Side-chain replacements in a nanobody against bacterial cobalamin adenosyltransferase

Target, cobalamin adenosyltransferase: MGGGGVLRVANLTQECSMVRLEDARPLIAAAEKKAQELGQPMNIAVADEGGNLVAHVRMDGAWLGSIDISIKKAFTSRAFDITTQELAKNAQPGGQFYGIHASNDGRVMIFAGGIPLKKNGKVVGAVGVSEGSGDQNHADATAGASAF

Starting nanobody, numbered sequentially along the chain: EVQLVESGGGLVQPGGSLRLSCAASGFEFSLYTMSWVRQAPGKGLEWVATIYSGGDRTYYVDSVKGRFTISRDNAKKSLYLQMNSLRAEDTAVYYCARRGGGSFYPGGTGTYSHRGQGTLVTVSS

Modelled complex:
């Protein structure tokens, strides 16, 4: 009647696909290193599969207002499984998604710096970066995502 | 190879103006924070001005505020320093520099990942 022990081993691979704090730390470190290279202090946020914040850092000199924006970029990128740069293309006046930024209690960010985190072809979280130009934010988020 | 080439230096009388240029190549210029730094004869390196990648944020050492204007043209991969109301104390070799992160001290060579050969500005009667 003791047939339960083997089944517990089988669940380890599924649990390892979640974005946990220990996954976020090296991601954030890579994004910080890229931001230092660019000479641009950043706000960097990591969200899990549910779009919930796992970790955030504000580099010294980064704006207070970009804290919230970086977190919302991570949420946005996970909520729609695309980069915020790509979402923005169709969120302008006349575009199919115009007005999307008013949804989700105003948490949808329609400008660059949010990137989904993928594992085995599946979106499992996101990174959000804010402070610099759109290109800088995207490059920084890419450096972070590449370390995942 | 990262290359930064300064130009526009010369001899000018006090109260005069000069415009320095810096041509950048070998890297994606539009992604990088850029600075002007200078070295007066017999002195260490002094930070002059910084401009962020979008051109929207600029910072100056107090001694040049209101007289100098840093600007950039990302399409032309060029950095500029407009220097007005020049003084004898502005005499220096001026360097275009790519500002590295983690540096908060003007004049430290470890604060700038790359700089050019410099252009001499002499302010003299």
């Amino acid at each position: 009647m003791g047939g339960g022990g083997v089944l517990r081993v089988a669940n380890l691979t599924q649990e390892c696909s979640m974005v946990r704090l220990e996954d976020a730390r090296p991601l954030i470190a890579a994004a910080e290193k890229k931001a230092q290279e660019l000479g641009q202090p950043m706000n960097i946020a990591v969200a899990d599969e549910g779009g919930n914040l796992v970790a955030h850092v504000r580099m010294d000199g980064a704006w207070l207002g970009s804290i919230d924006i970086s977190i919302k970029k991570a949420f946005t990128s996970r909520a729609f499984d695309i980069t915020t740069q790509e979402l923005a293309k169709n969120a302008q006046p006349g575009g199919q998604f115009y007005g999307i930024h008013a949804s989700n209690d105003g948490r949808v960010m329609i400008f660059a710096g949010g990137i989904p985190l993928k594992k085995n072809g599946k979106v499992v979280g996101a990174v959000g970066v804010s402070e610099g130009s759109g290109d800088q934010n995207h490059a920084d988020a890419t450096a972070g995502a590449s370390a995942f | 190879e990262v290359q930064l080439v300064e130009s526009g230096g010369g001899l000018v009388q006090p109260g005069g103006s000069l415009r320095l240029s810096c041509a950048a190549s070998g890297f994606e210029f539009s992604l990088y924070t850029m600075s002007w730094v200078r070295q007066a004869p017999g002195k260490g390196l002094e930070w002059v001005a910084t401009i962020y990648s979008g051109g929207d944020r600029t910072y100056y050492v107090d001694s040049v505020k209101g007289r100098f204007t840093i600007s950039r043209d990302n399409a032309k991969k060029s950095l500029y320093l407009q220097m007005n109301s020049l003084r004898a104390e502005d005499t220096a070799v001026y360097y275009c520099a790519r500002r590295g992160g983690g540096s908060f001290y003007p004049g430290g060579t470890g604060t700038y990942s790359h700089r050019g050969q410099g252009t001499l500005v002499t302010v003299s009667s």

All structures here are model-generated, and every effect on binding is predicted from them rather than measured.

Round 1. Q: What are Ser53Thr and Arg57Leu, both in the binder's CDR2 loop, likely to do to binding? A: Likely diminish it greatly. In the starting design, Ser53 hydrogen-bonds to target Ser133 and Gln136, while Arg57 rests against target Trp63 and holds Glu131 by a salt bridge and a hydrogen bond to its backbone. The variant cannot be placed reliably. Leucine cannot make arginine's polar bonds, though either replacement could be responsible. The starting sequence remains the working design.

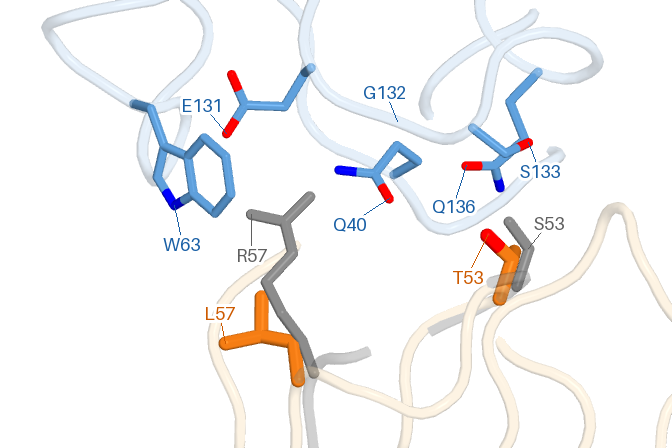
Ser53Thr and Arg57Leu with target Trp63, Glu131, Ser133 and Gln136, showing old side chains in gray, new ones in orange and target residues in blue. Each close-up shows one of several predicted models, with close polar atoms joined by dashes; some don't hold up in repeat predictions, and the text doesn't count them.

Round 2. Q: If you tried Leu31Lys in CDR1 and Gly100Tyr in CDR3, what outcome for binding would you anticipate? A: A steep predicted decline. Binder Leu31 lies against target Asp135 and Gln136, with its backbone hydrogen-bonded to the latter, while Gly100 only grazes target Gln36 and Gly39. No dependable complex emerges for the variant. Lysine might seem a natural partner for Asp135, but this pair shows no such benefit and is dropped.

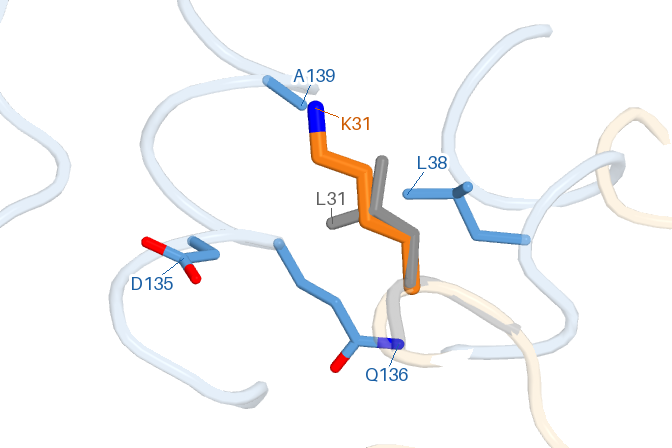
Leu31Lys, overlaid on the earlier design's pose, with target Leu38, Asp135, Gln136 and Ala139.

Round 3. Q: What does Arg57Ser alone do to affinity for the target? A: It sharply reduces predicted affinity and leaves the binder's placement uncertain. Serine is uncharged and probably too short to reach target Glu131 or cover Trp63, both of which arginine does. Arg57 stays.

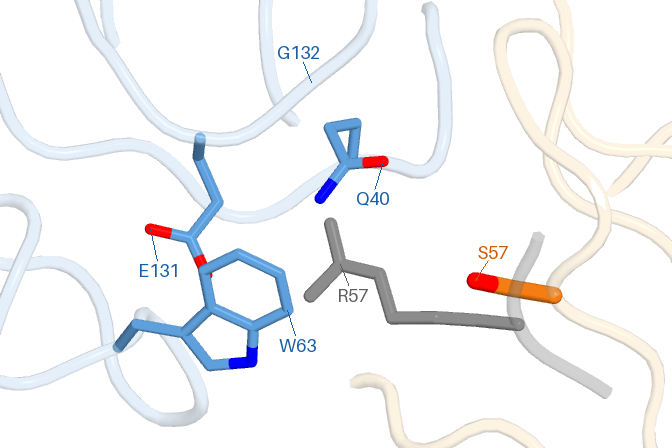
Arg57Ser with target Gln40, Trp63, Glu131 and Gly132.

Round 4. Q: What is Thr33Ser in CDR1 likely to do to binding? A: Likely weaken it severely. Binder Thr33 makes a backbone-to-backbone hydrogen bond with target Leu38, and it both touches Gly39 and bonds to that residue's backbone. Serine keeps the hydroxyl, yet the variant finds no convincing fit. Threonine's methyl group may supply packing or hold the hydroxyl in position. Thr33 is retained.

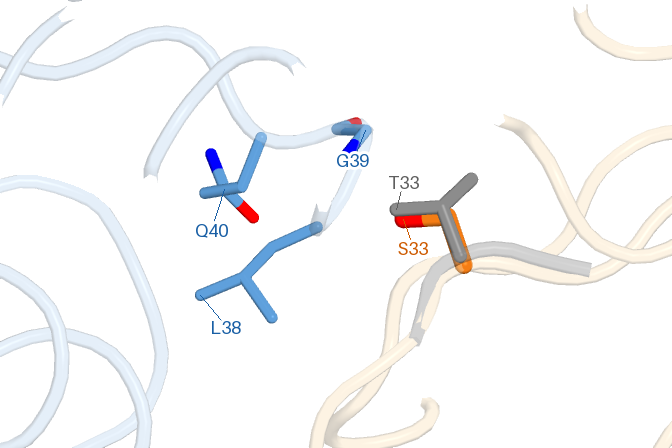
Thr33Ser, overlaid on the earlier design's pose, with target Leu38, Gly39 and Gln40.

Round 5. Q: If you tried Ser103Asn in CDR3, what would you anticipate? A: Essentially no change in predicted binding. Neither serine nor asparagine keeps a lasting contact with the target. The neighboring binder residue, Phe104, gains contact with target Met59, but without a clear benefit, so the working design is unchanged.

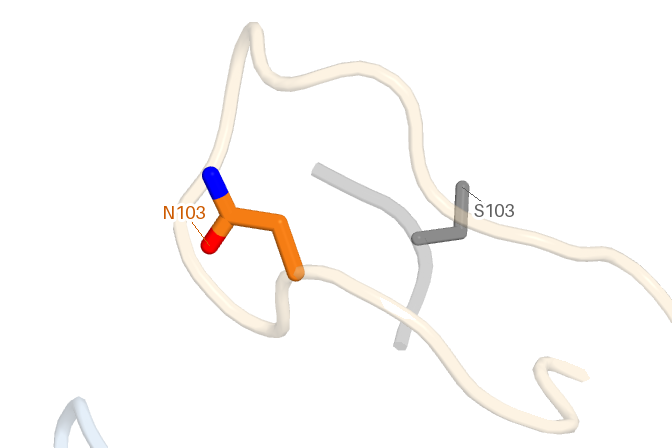
Ser103Asn, with no target residue near enough to be drawn.

Round 6. Q: What does Tyr32Lys in CDR1 do to affinity? A: It reduces computed affinity. Binder Tyr32 hydrogen-bonds to target Glu37 and lies across Glu37 and Leu38, at the end of a helix. Lysine could in principle pair with the glutamate, but no trustworthy arrangement appears. A broad ring may suit this surface better than a flexible, charged chain. Tyr32 stays.

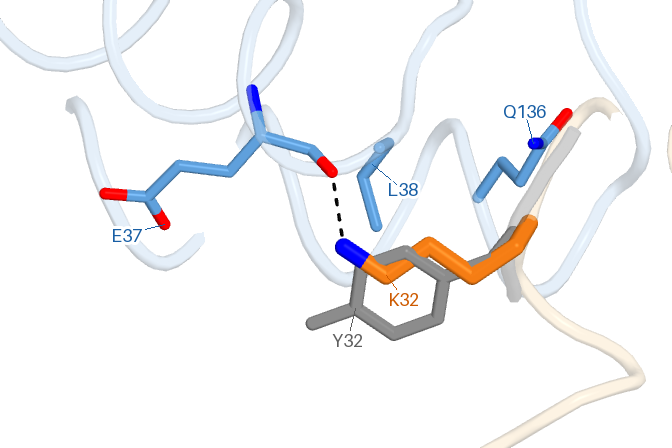
Tyr32Lys with target Glu37, Leu38 and Gln136.

Round 7. Q: What are Thr58Ile in CDR2 and Gly100Arg in CDR3 likely to do to binding? A: Likely enhance it. Binder position 58 has no persistent target contact before or after. Gly100 brushes target Gln36 and Gly39, and Arg100 brushes only Gln36. These contacts do not explain the gain, and neither replacement can be credited alone. Both enter the working design.

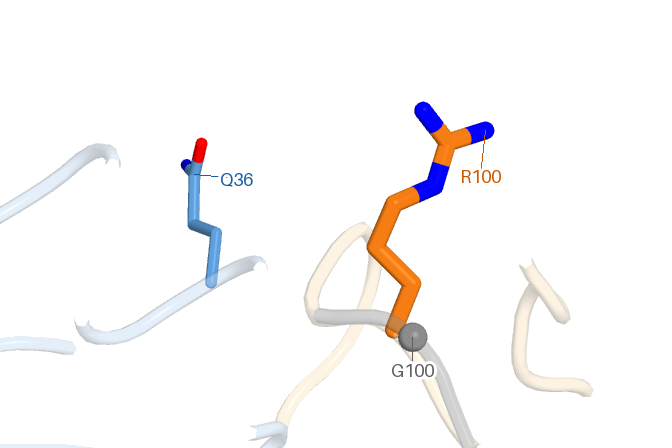
Gly100Arg with target Gln36.

Round 8. Q: If you tried Leu31Val and Arg100Ser in the binder, what outcome would you anticipate? A: A decline in predicted binding. Val31 keeps leucine's contacts with target Asp135 and Gln136 and adds Leu38. Ser100 lightly touches target Glu37 and Gly39 as well as Gln36, and binder Thr33 gains a hydrogen bond to the backbone of target Leu38. Added contacts evidently need not mean a better design, and they leave this loss unexplained. Neither replacement is kept.

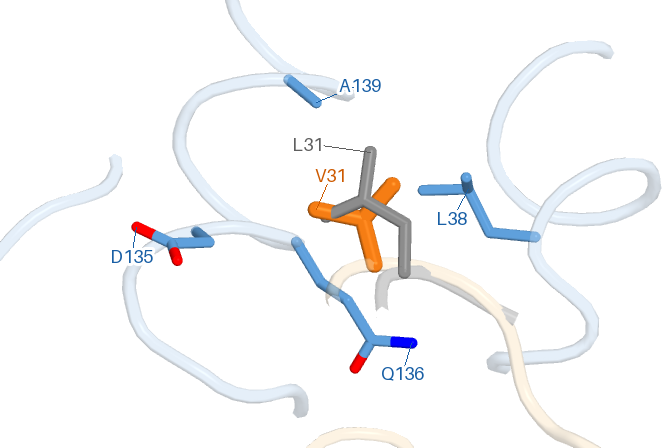
Leu31Val with target Leu38, Asp135, Gln136 and Ala139.

Round 9. Q: What does Leu31His by itself do to affinity? A: It greatly reduces predicted affinity, and the binder no longer settles into a credible position. Leucine's branched hydrocarbon sits against Asp135 and Gln136 on a target helix. A flat, polar ring presumably fits there less well, even though those target residues are polar themselves. Leu31 remains.

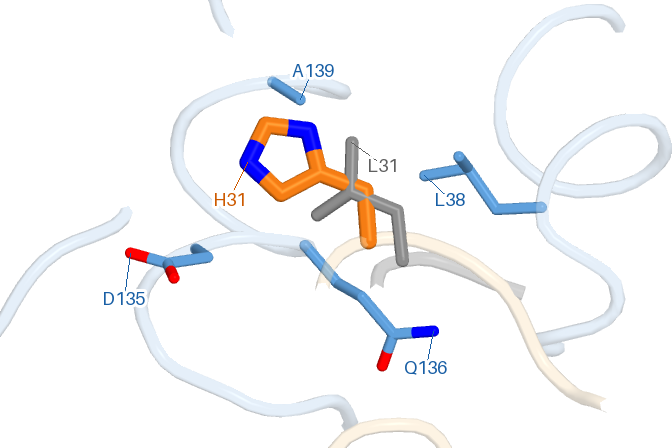
Leu31His with target Leu38, Asp135, Gln136 and Ala139.

Round 10. Q: What are Tyr32Gly in CDR1 and Tyr105Asp in CDR3 likely to do to binding? A: Likely diminish it greatly. In the working design, Tyr32 still covers target Glu37 and Leu38, now without its hydrogen bond, and Tyr105 leans on target Gly61. The variant's docking is unresolved. Removing both rings plausibly costs packing surface, but their shares cannot be separated. The pair is discarded.

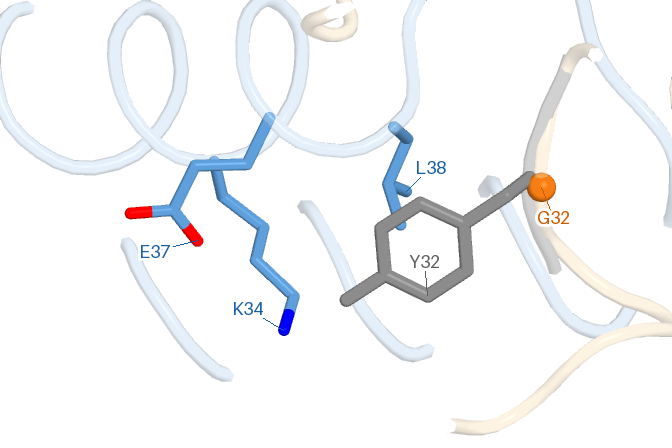
Tyr32Gly, overlaid on the earlier design's pose, with target Lys34, Glu37 and Leu38.

Round 11. Q: If you tried Arg57Asp and Phe104Met in the binder, what would you anticipate? A: A large decline in modelled binding, with no reliable complex. Aspartate puts a negative charge where arginine pairs with target Glu131, which probably turns attraction into repulsion. Phe104 in CDR3 nestles against target Gln36, Gln40, Pro41 and Met59, so losing its ring may also matter. Both replacements are set aside.

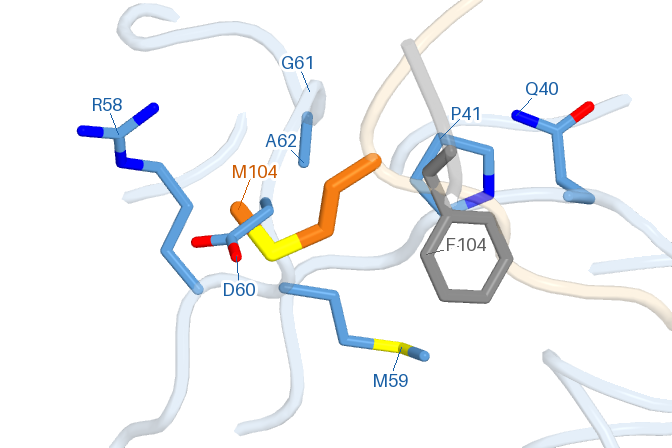
Phe104Met, overlaid on the earlier design's pose, with target Gln40, Pro41, Met59 and Asp60.

Round 12. Q: What does Tyr105Trp do to affinity for the target? A: It sharply reduces expected affinity. Binder Tyr105 meets Gly61 in a target loop, whereas the tryptophan variant has no well-defined placement. The bulky double ring may be hard to accommodate, although the modest original contact hardly explains so large a loss. The working design keeps tyrosine.

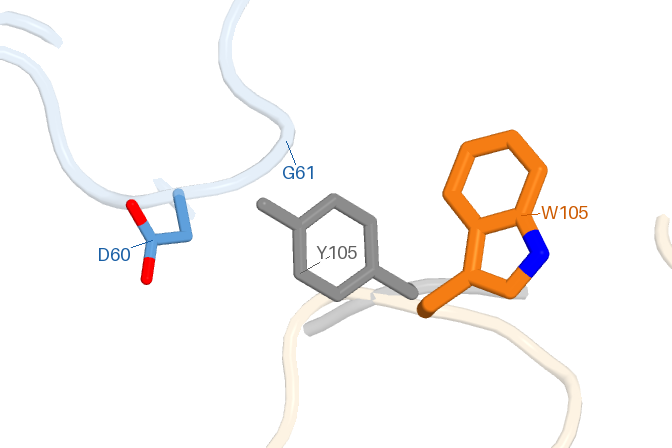
Tyr105Trp with target Asp60 and Gly61.

Round 13. Q: What is Gly101Leu in CDR3 likely to do to binding? A: Likely next to nothing. Leu101 preserves glycine's backbone-to-backbone hydrogen bond with target Gln36 and adds packing against Gln36, Gly39, Gln40 and Pro41. There appears to be room for a side chain, but filling it with hydrocarbon brings no clear advantage. The replacement is not adopted.

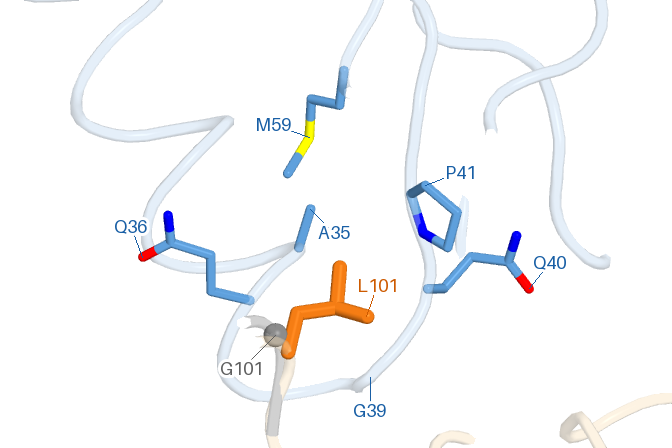
Gly101Leu with target Gln36, Gly39, Gln40 and Pro41.

Round 14. Q: If you tried Leu31Phe in the binder, what outcome would you anticipate? A: A steep decline in predicted binding. Leucine's fit against target Asp135 and Gln136 gives way to an uncertain complex. Phenylalanine is hydrophobic too, so this result, alongside the histidine one, suggests that shape matters here and rings fit poorly. Leu31 stays.

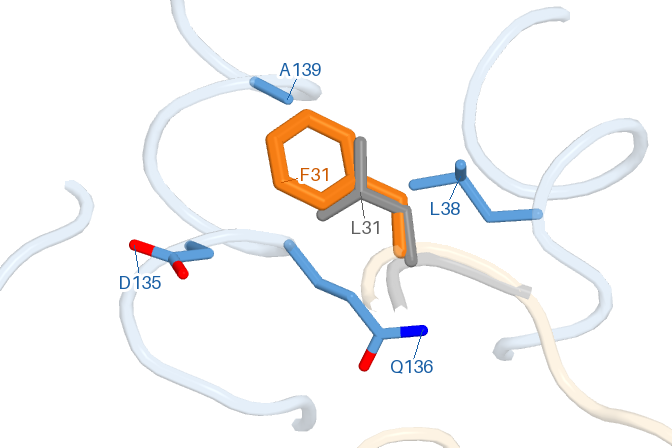
Leu31Phe with target Leu38, Asp135, Gln136 and Ala139.

Round 15. Q: What does Arg57Asn do to affinity? A: It greatly reduces computed affinity, and no secure binding arrangement is found. Asparagine can donate hydrogen bonds, but like leucine, serine and aspartate it lacks arginine's reach and positive charge. Those features seem necessary to engage target Trp63 and Glu131 together. Arg57 is retained.

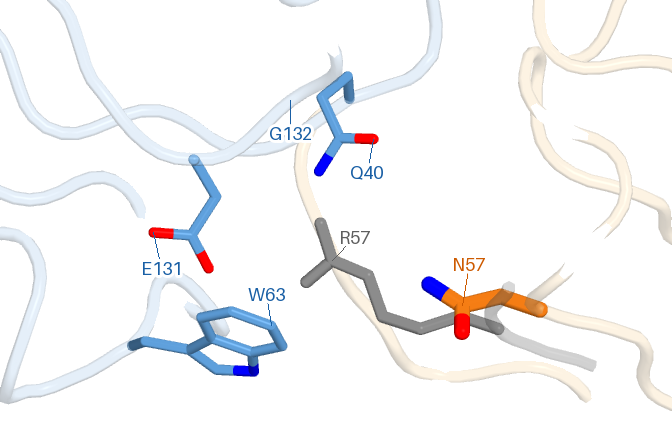
Arg57Asn with target Gln40, Trp63, Glu131 and Gly132.

Round 16. Q: What are Tyr32Phe in CDR1 and Arg99Tyr in CDR3 likely to do to binding? A: Likely weaken it severely. Binder Tyr32 rests on target Glu37 and Leu38, while Arg99 only skims the target from Gln36 to Gly39. The variant cannot be positioned with confidence. The cause could be the lost hydroxyl at 32, the exchange of a charged chain for a ring at 99, or both. Neither is carried forward.

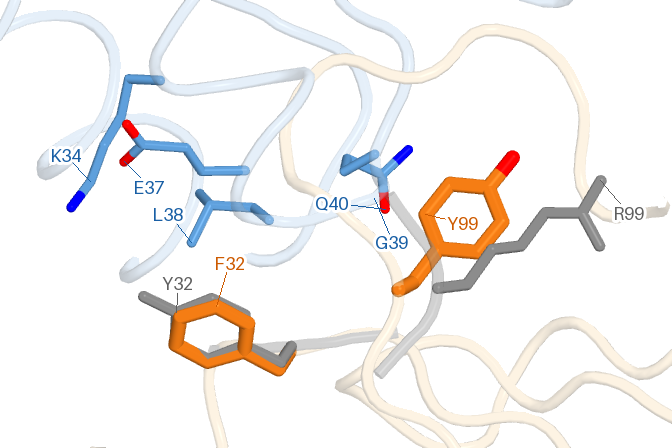
Tyr32Phe and Arg99Tyr, overlaid on the earlier design's pose, with target Glu37, Leu38 and Gly39.

Round 17. Q: If you tried Gly101His in the binder, what would you anticipate? A: An improvement in predicted binding. His101 keeps the backbone bond with target Gln36, settles against Gly39 and Pro41, and adds a hydrogen bond to the backbone of target Asp60. Since leucine supplies packing here without a gain, the new polar bond is the likeliest reason. His101 joins the working design.

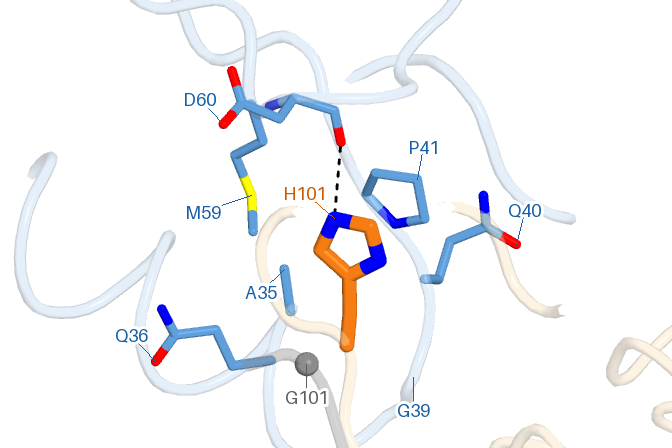
Gly101His with target Gln36, Gly39, Pro41 and Asp60.

Round 18. Q: What do Ser103Asn and Tyr105Arg, both in CDR3, do to affinity? A: They raise predicted affinity. Binder position 103 only grazes target Asp60, as serine or asparagine. Tyr105 has no sustained target contact in the His101 design, and Arg105 makes none either. The contacts offer no explanation, and because the neutral result for Ser103Asn comes from an earlier design, arginine cannot take sole credit. Both replacements are kept.

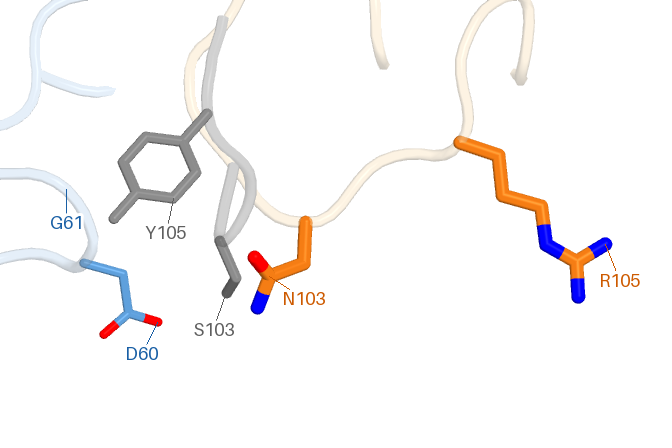
Ser103Asn and Tyr105Arg with target Asp60 and Gly61.

The best design overall carries Thr58Ile, Gly100Arg, Gly101His, Ser103Asn and Tyr105Arg. It is predicted to bind far better than the starting nanobody, and its interface is modelled with confidence.

Final nanobody: EVQLVESGGGLVQPGGSLRLSCAASGFEFSLYTMSWVRQAPGKGLEWVATIYSGGDRIYYVDSVKGRFTISRDNAKKSLYLQMNSLRAEDTAVYYCARRRHGNFRPGGTGTYSHRGQGTLVTVSS

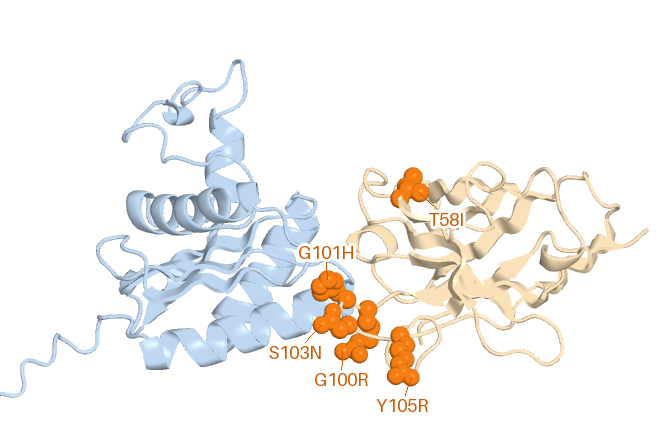
The whole final complex, with the target in pale blue, the binder in pale orange and side chains that differ from the start as orange spheres.

For this target, the predictions favor preserving the CDR1 and CDR2 contacts. In CDR1, that means leucine at 31 against target Asp135 and Gln136, tyrosine at 32 across target Glu37 and Leu38, and threonine at 33 bonded to the target backbone at Leu38 and Gly39. In CDR2, it means a long, positive arginine at 57 to engage target Trp63 and Glu131. Binder Tyr52 against target Gln40 and binder Ser53 bonded to target Gln136 also persist, though neither is tested alone.

The predictions leave more freedom in CDR3. They favor histidine at 101, which both packs and reaches the backbone of target Asp60. They also favor the binder pairs Ile58 with Arg100 and Asn103 with Arg105, for reasons the contacts do not reveal. They argue against rings at 31, lysine at 32, serine at 33, shorter neutral or acidic side chains at 57, and tryptophan at 105.